Nanobody substitutions at a mixed surface of a bacterial ester cyclase

The site on this bacterial ester cyclase posed a mixed chemical problem: a binder had to cover leucine, methionine and phenylalanine side chains while accommodating nearby acidic residues and polar loop backbone. All structures and outcomes described here came from computation rather than experiment.

Target sequence: MSEQNKQIVRHYFEGLDAQKSPPAEWVTPEFILHIAGSPDMNLNAALEFSVGLVTAVPNLTHPIVELVAEGDKVSYRGRYEGTQSAPYLGAMGPSGVLSATGAGVFRIADGKVAELWIWPDTMTVLQQLGVLPQQG

Starting nanobody: QVQLVETGGGLVQPGGSLKLSCAASGSDSGGWLYGWYRQAPGKQRELVATMVFDYPAISEDSVKGRFTISRDNAKNTVYLQMNSLKPEDTAVYYCNAYDMFKGSKEYWGQGTQVTVSS

Co-folded model of the target and the binder:
């Protein structure tokens, strides 16, 4: 049911924000994370990936702007919000603020997230964290 | 373990060009973030350029338009093309890399000397 699947996605983000990593209780054992432009990651790889970002932005949250569900898919539009308190990939951003957008699609199976495709605004995130220079 | 080896440094006259290479050895590819840093005598090490996946960037204003970063994934190598070199570009140039997928582990090369003088 579309509303049940949306609620699973809300639990996923609540767990992500509380645990600072993909919540194991809300993903299937065969969970795959797809980040545009990056290698696909199983849960262990996603946990290892998140260490650097969470260390740099320990109060990172993922506010939901919109969820749209059909069948076993839930589309997500949302934000990445937080304050940088340590370097990310050797860099500190000019303001220490992370505020960017992103989108993704969840595939739900067995009451949990089985696959997740995300398209973050990677340029803005890396510029805000000082990894890429700001556009002049 | 991953090792970074820089080559391509040397002595060059003002207005000349050099191409630095940073070859990565190890089992990793595709997920690496690379940076070129430089350190002139008596100065702090400064970031010059980054290659984040396929997003190149020149971080130092004084080298914009003169330096270009590129990569060859088949060779696990990152390049810094340095054109229109000036005496102010004299420094030891270091390659740096982060393994984004292994807790952001950091690697440094030993550096290569670039000297621009007449």
């Amino acid at each position: 049911m579309s509303e049940q699947n949306k609620q699973i996605v809300r639990h996923y983000f609540e767990g992500l924000d509380a645990q600072k990593s993909p919540p194991a209780e809300w993903v299937t054992p065969e969970f795959i994370l797809h980040i545009a432009g990056s290698p696909d990651m199983n849960l262990n790889a996603a946990l290892e990936f998140s260490v650097g970002l969470v260390t740099a932005v320990p109060n990172l949250t993922h506010p939901i702007v919109e969820l749209v569900a059909e069948g076993d898919k839930v589309s997500y539009r949302g934000r990445y919000e937080g304050t940088q308190s340590a370097p990310y990939l050797g860099a500190m951003g000019p303001s220490g603020v992370l505020s960017a957008t992103g989108a993704g699609v969840f595939r739900i199976a067995d009451g949990k997230v089985a696959e997740l495709w995300i398209w973050p605004d990677t340029m803005t995130v890396l510029q805000q964290l000082g990894v890429l220079p700001q556009q002049g | 373990q991953v090792q970074l080896v820089e080559t391509g440094g040397g002595l060059v006259q003002p207005g000349g060009s050099l191409k630095l290479s940073c070859a990565a050895s190890g089992s990793d590819s595709g997920g690496w973030l690379y940076g070129w840093y430089r350190q002139a005598p008596g100065k702090q090490r400064e970031l010059v350029a980054t290659m984040v996946f396929d997003y190149p960037a020149i971080s130092e204003d004084s080298v914009k338009g003169r330096f270009t970063i590129s990569r060859d994934n088949a060779k696990n190598t990152v390049y810094l093309q340095m054109n229109s070199l000036k005496p102010e570009d004299t420094a030891v140039y270091y390659c740096n890399a982060y393994d984004m997928f292994k807790g952001s582990k950091e690697y440094w090369g030993q550096g290569t000397q670039v000297t621009v003088s007449s």

Numbering is sequential along each chain, not an antibody scheme, and every substitution was in the binder. Initially, L33 in CDR1 touched target L89 and V131, while V52, Y55 and A57 in CDR2 together covered target M123, L126, L132 and P133. In CDR3, Y98 and M100 met target L89, and F101 lay against target S38, P39, M41 and F49. Y98 and G103 hydrogen-bonded to the target backbone at G90 and E48, respectively.

1. With Y34→F and P56→S, predicted affinity was higher. Neither position touched the target consistently before or after, but F53 gained contact with target S38, and Y55 with target T122. The benefit may have been indirect, through the positioning of CDR2. Both substitutions were carried forward.

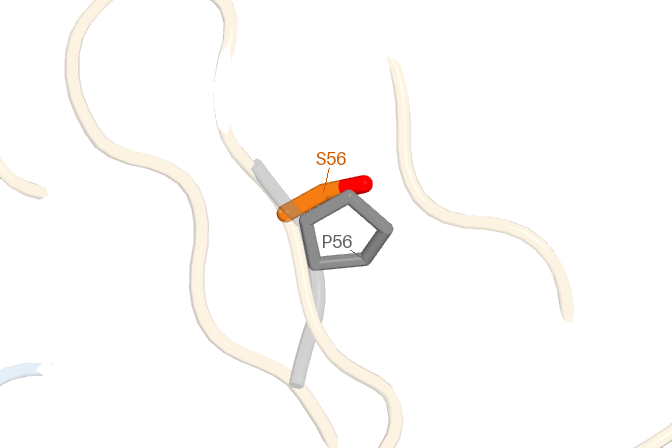
P56→S, with the old side chain gray and the new one orange; target residues, blue in other close-ups, are too distant to appear. Each close-up shows one of several predicted models, with close polar atoms joined by dashes; the text goes by what most predictions agree on, which may be fewer bonds.

2. The candidate carrying Y55→G and G103→E was predicted to bind worse than the best design so far. Glycine gave up the tyrosine's packing against target T122, M123 and L132. E103 found no stable partner where G103 had grazed target E48 and V51, and the binder shifted. Lost nonpolar contact and repulsion from target E48 were both plausible causes.

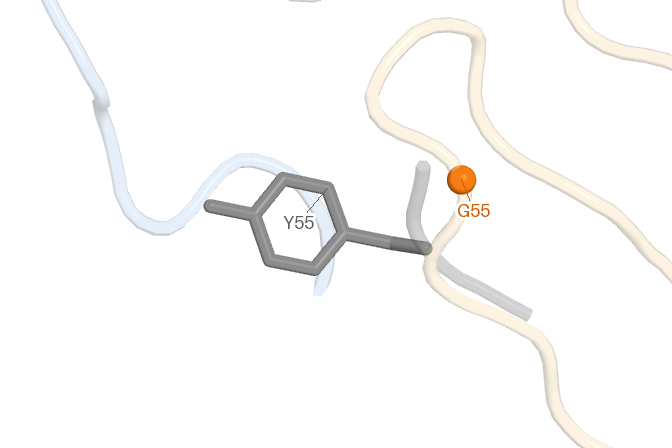
Y55→G, with the old binder overlaid on the new pose and no target residue near enough to draw.

3. L33→I with M100→F gave much lower predicted affinity. Both original residues had rested on target L89, and M100 also on target F49; afterward, no reliable binding arrangement emerged. Because both replacements were still hydrophobic, shape was the likelier problem: isoleucine branches close to the backbone, and phenylalanine lacks methionine's flexibility.

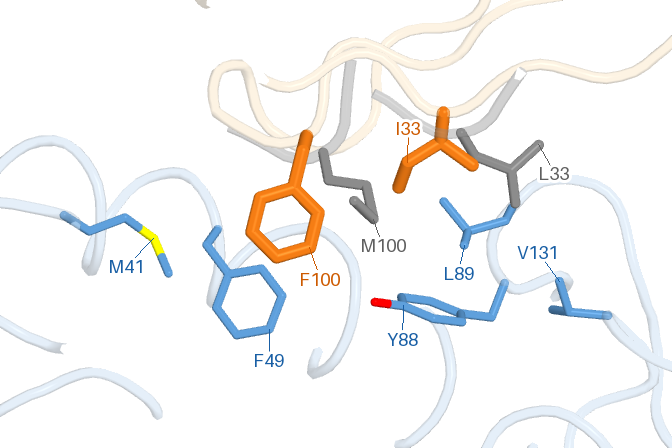
M100→F and L33→I with target M41, F49, Y88, L89 and V131.

4. After F53→K and G103→P, the nanobody was predicted to bind far worse and could not be placed with confidence. Lysine introduced a charge where F53 had met target S38 and F49. Proline removed a backbone hydrogen-bond donor and restricted the loop near target E48 and V51. Either could have disrupted the fit.

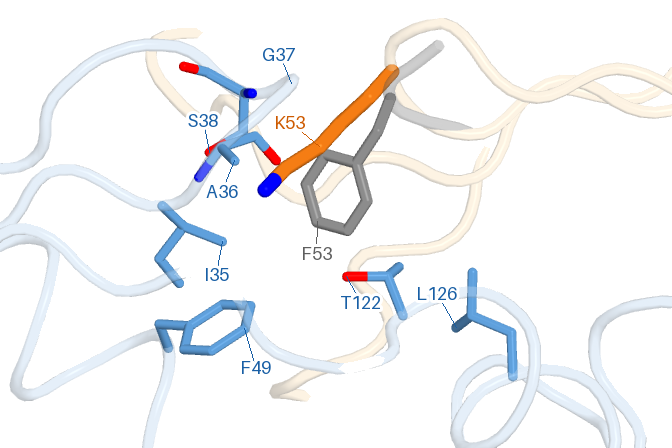
F53→K overlaid on the earlier pose, with target I35, A36, G37, S38, F49, T122 and L126.

5. Pairing T50→Y with Y55→N lowered predicted affinity. Y50 kept the threonine's contact with target L132 and added target M123, but N55 only brushed M123 where Y55 had covered target T122, M123 and L132. The binder shifted, separating L33 from target L89 and A57 from target P133. New contacts, including a hydrogen bond from Y98 to the target L89 backbone, apparently did not compensate.

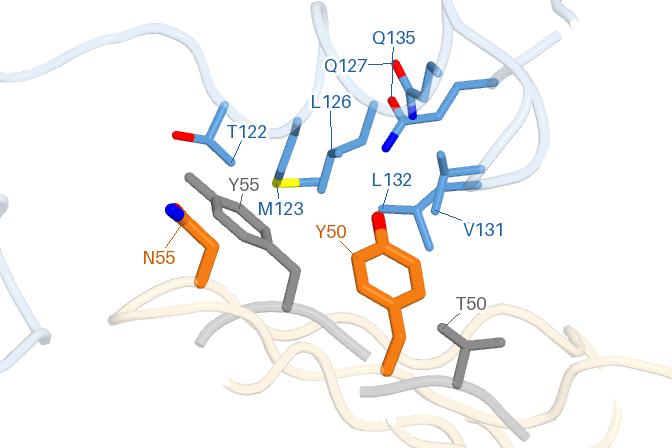
Y55→N and T50→Y near target T122, M123, L126 and L132.

6. For Y98→R and K102→R, predicted affinity was far lower. Y98 had lain against target L89 and G90, whereas K102 had scarcely reached target E48. The new complex was too uncertain to assign contacts. Exchanging a ring for a charge seemed more disruptive than exchanging two basic residues, although their effects were not separated.

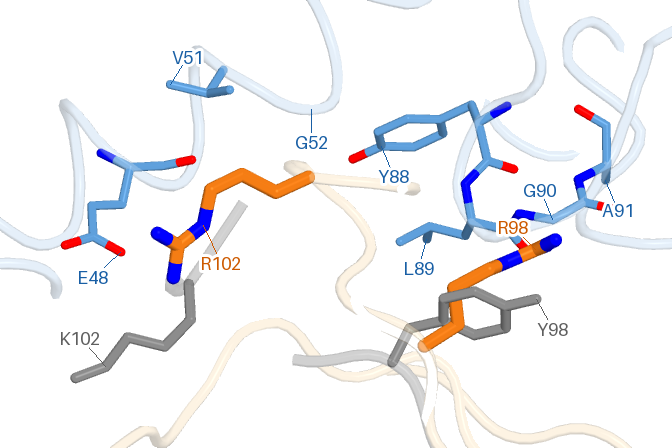
Y98→R and K102→R overlaid on the earlier pose, near target E48, V51, L89 and G90.

7. V52→Y and F101→Y yielded a candidate predicted to bind much worse, with no dependable placement. V52 had lightly touched target L126, V131 and L132, and F101 had packed against target M41 and F49. The extra bulk at 52, or a hydroxyl needing space and a partner at 101, may have been hard to accommodate.

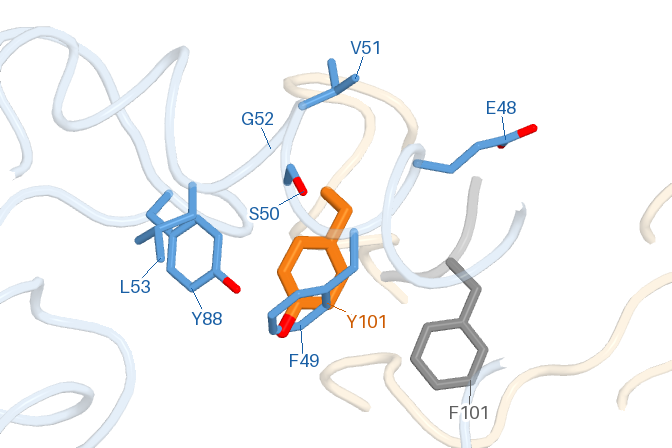
F101→Y overlaid on the earlier pose, near target E48, F49, V51, G52 and Y88.

8. The substitutions Y55→M and G103→M sharply lowered predicted affinity. Neither methionine could be located reliably on the target. Hydrophobicity alone may not have replaced the ring's fit against target T122, M123 and L132, or a long side chain at 103 may have crowded target E48 and V51.

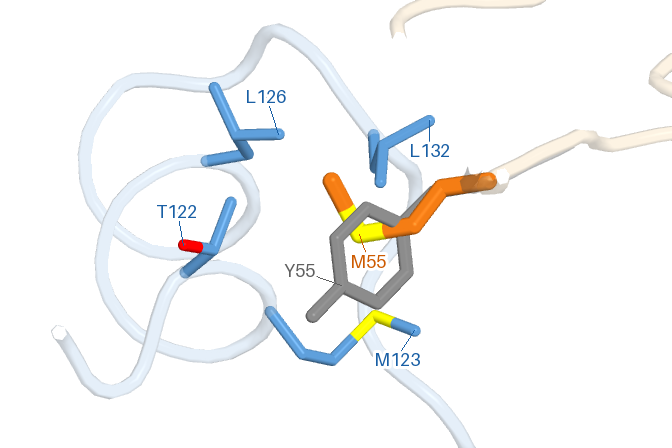
Y55→M overlaid on the earlier pose, with target T122, M123, L126 and L132.

9. With D54→Y and Y98→K, the nanobody was predicted to bind worse. Y54 lost the aspartate's contact with target G37. K98 still reached target L89, perhaps through its methylene groups, but no longer covered target G90 as the flat ring had. These losses apparently outweighed a new contact between L33 and target V131.

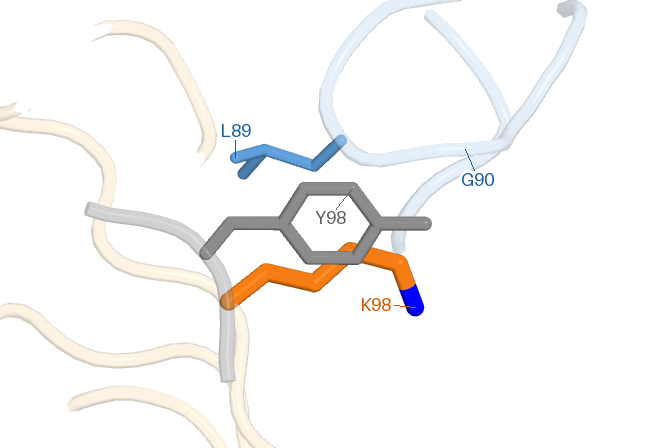
Y98→K with target L89 and G90.

10. When D54→Y was combined with F101→P, predicted affinity was much lower. D54 had touched target G37, and F101 target M41 and F49, but the candidate had no convincing bound geometry. The loss exceeded that of candidate 9, which shared D54→Y, suggesting a cost from removing the aromatic ring or constraining CDR3.

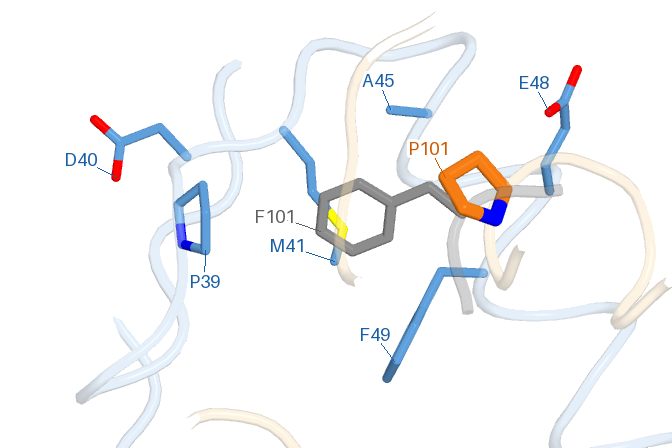
F101→P with target P39, D40, M41, A45, E48 and F49.

11. The Y98→N and G103→R candidate was predicted to bind far worse, and its contacts could not be established. Asparagine was probably too short to reproduce the tyrosine's coverage of target L89 and G90. Arginine might have paired with target E48, which G103 had skimmed, but any such attraction failed to rescue the combination.

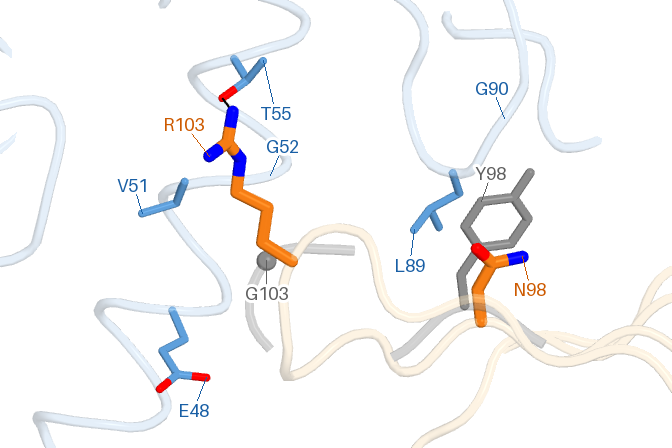
G103→R and Y98→N with target E48, V51, G52, T55, L89 and G90.

12. L33→W together with M100→W lowered predicted affinity greatly, leaving no trustworthy model of the complex. Leucine and methionine had converged on target L89, with M100 also touching target F49. Two indole rings may have overfilled that shared space.

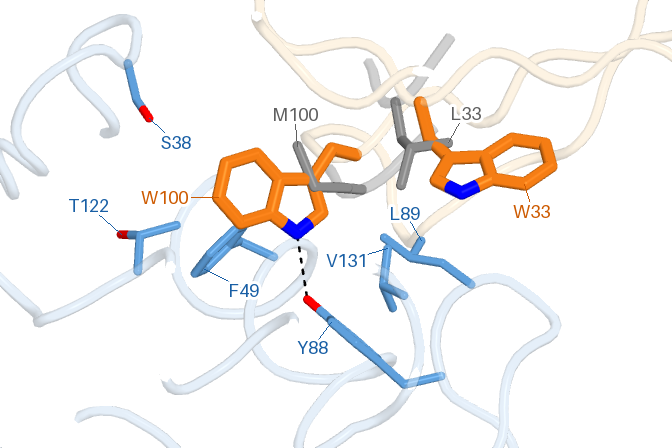
M100→W and L33→W with target S38, F49, Y88, L89, T122 and V131.

13. For Y98→Q with F101→T, predicted affinity was much lower and the binding mode unresolved. The pair removed two aromatic surfaces, one facing target L89 and G90, the other target M41 and F49. Smaller polar side chains probably covered these patches poorly.

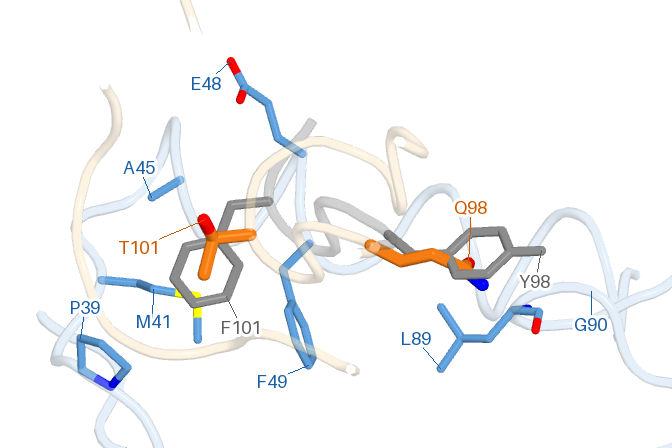
F101→T and Y98→Q near target P39, M41, F49, L89 and G90.

14. W32→Y and L33→A produced a nanobody predicted to bind far better. Position 32 made no persistent target contact in either form, and A33 retained the leucine's contact with target L89. Elsewhere, V52 gained target L89, F53 gained target P39, and Y55 gained target L126. A less bulky CDR1 may have let CDR2 settle closer, although neither substitution could be credited alone. Both were carried forward.

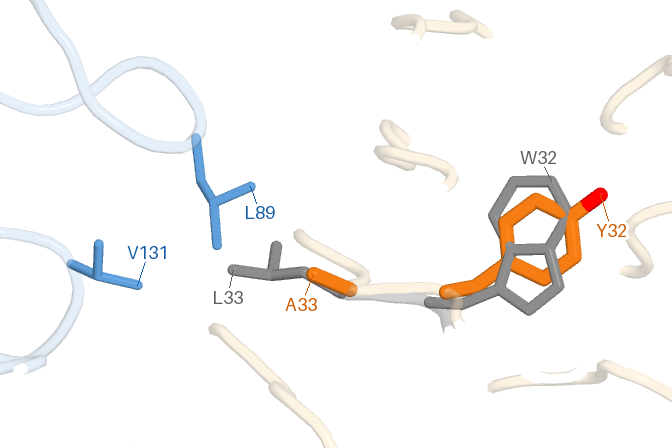
L33→A and W32→Y with target L89 and V131.

15. S56→D with G103→A left predicted affinity essentially unchanged. Serine and aspartate alike only grazed target L132. A103 preserved the backbone hydrogen bonds that G103 made to target E48 and added packing against target V51, while F53 lost target P39. These differences may have cancelled out, and neither substitution was adopted.

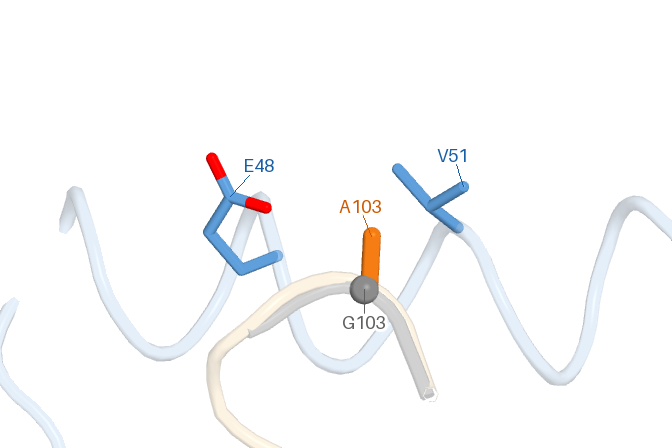
G103→A with target E48 and V51.

16. With Y55→K and S56→R, the candidate was predicted to bind much worse and had no well-defined position on the target. Y55 had covered target T122, M123 and L126, with S56 at the edge of target L132. Two adjacent positive charges probably suited this largely nonpolar patch poorly.

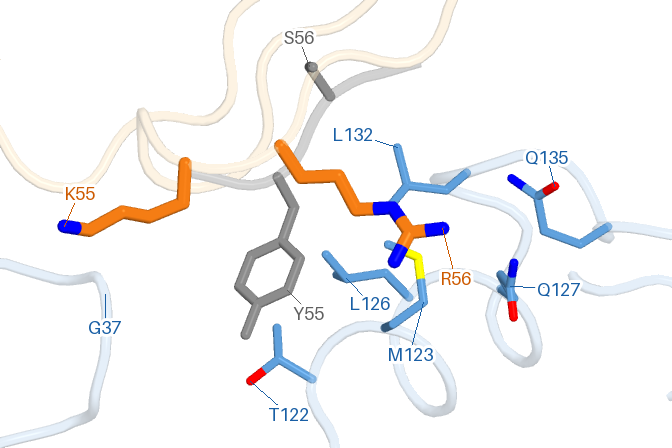
Y55→K and S56→R overlaid on the earlier pose, near target T122, M123, L126 and L132.

17. G30→E plus F53→D gave far lower predicted affinity. G30 had just reached target P39, while F53 had packed against target S38, P39 and F49; the replacements' contacts were indeterminate. Losing the ring was a plausible cause, as was bringing two carboxylates toward the loop containing target D40.

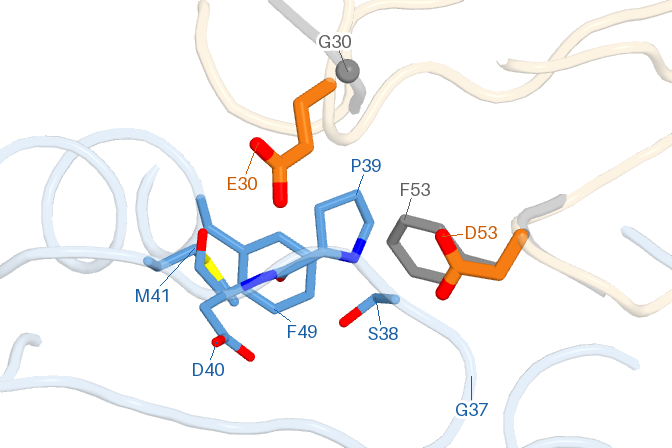
F53→D and G30→E overlaid on the earlier pose, with target G37, S38, P39, D40, M41 and F49.

18. With F101→H and G103→A, predicted affinity was higher than for the best design so far. H101 kept the phenylalanine's contacts with target P39, M41 and A45, lost target F49, and formed a hydrogen bond to target S38. A103 maintained the bonds to target E48 and added target V51, while F53 exchanged target P39 for T122. Candidate 15 had carried G103→A without a net gain, which pointed toward histidine, although S56→D confounded that comparison. Both new substitutions were kept.

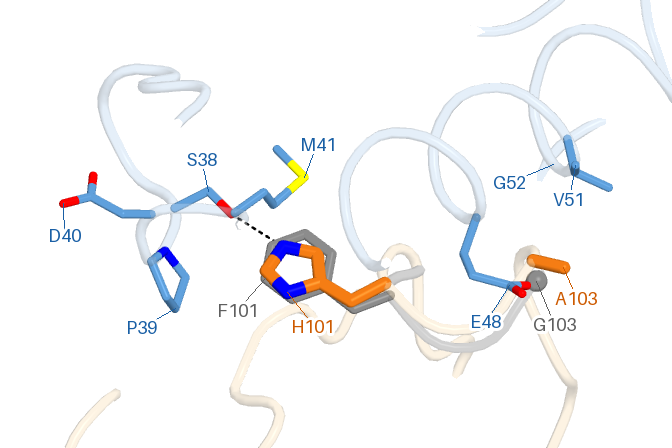
F101→H and G103→A near target S38, P39, M41, E48 and V51.

Candidate 18 was the best overall. It carried W32→Y, L33→A, Y34→F, P56→S, F101→H and G103→A, had a confidently modelled interface, and was predicted to bind far better than the starting nanobody.

Final sequence: QVQLVETGGGLVQPGGSLKLSCAASGSDSGGYAFGWYRQAPGKQRELVATMVFDYSAISEDSVKGRFTISRDNAKNTVYLQMNSLKPEDTAVYYCNAYDMHKASKEYWGQGTQVTVSS

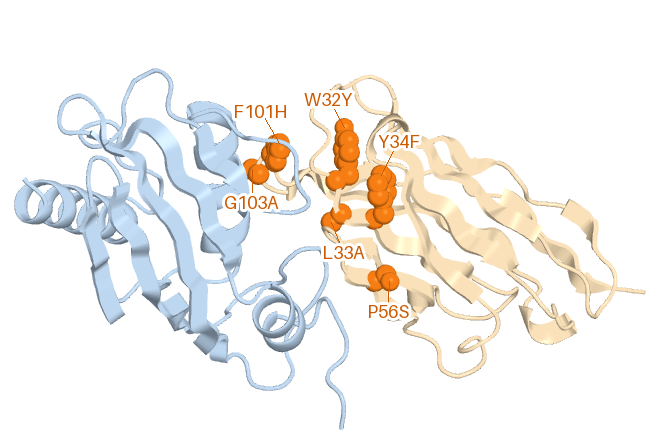
The final complex, with the target pale blue, the binder pale orange and side chains that differ from the start as orange spheres.

Overall, the predictions favored aromatic binder side chains on three patches: F53 against target G37, S38, F49 and T122; Y55 against target T122, M123, L126 and L132; and Y98 against target L89 and G90, with a hydrogen bond to the G90 backbone. Around target L89, they favored a small residue at binder position 33 alongside nonpolar V52 and M100, while A57 covered target P133. Position 101 fared best with a compact ring able to hydrogen-bond to target S38, paired with a small residue at 103 whose backbone engaged target E48. Because substitutions came in pairs, individual penalties remained inferences, but the predictions argued against removing the rings at 53, 55 or 98, putting charges in their place, or adding substantial bulk at 33, 52, 100 or 103.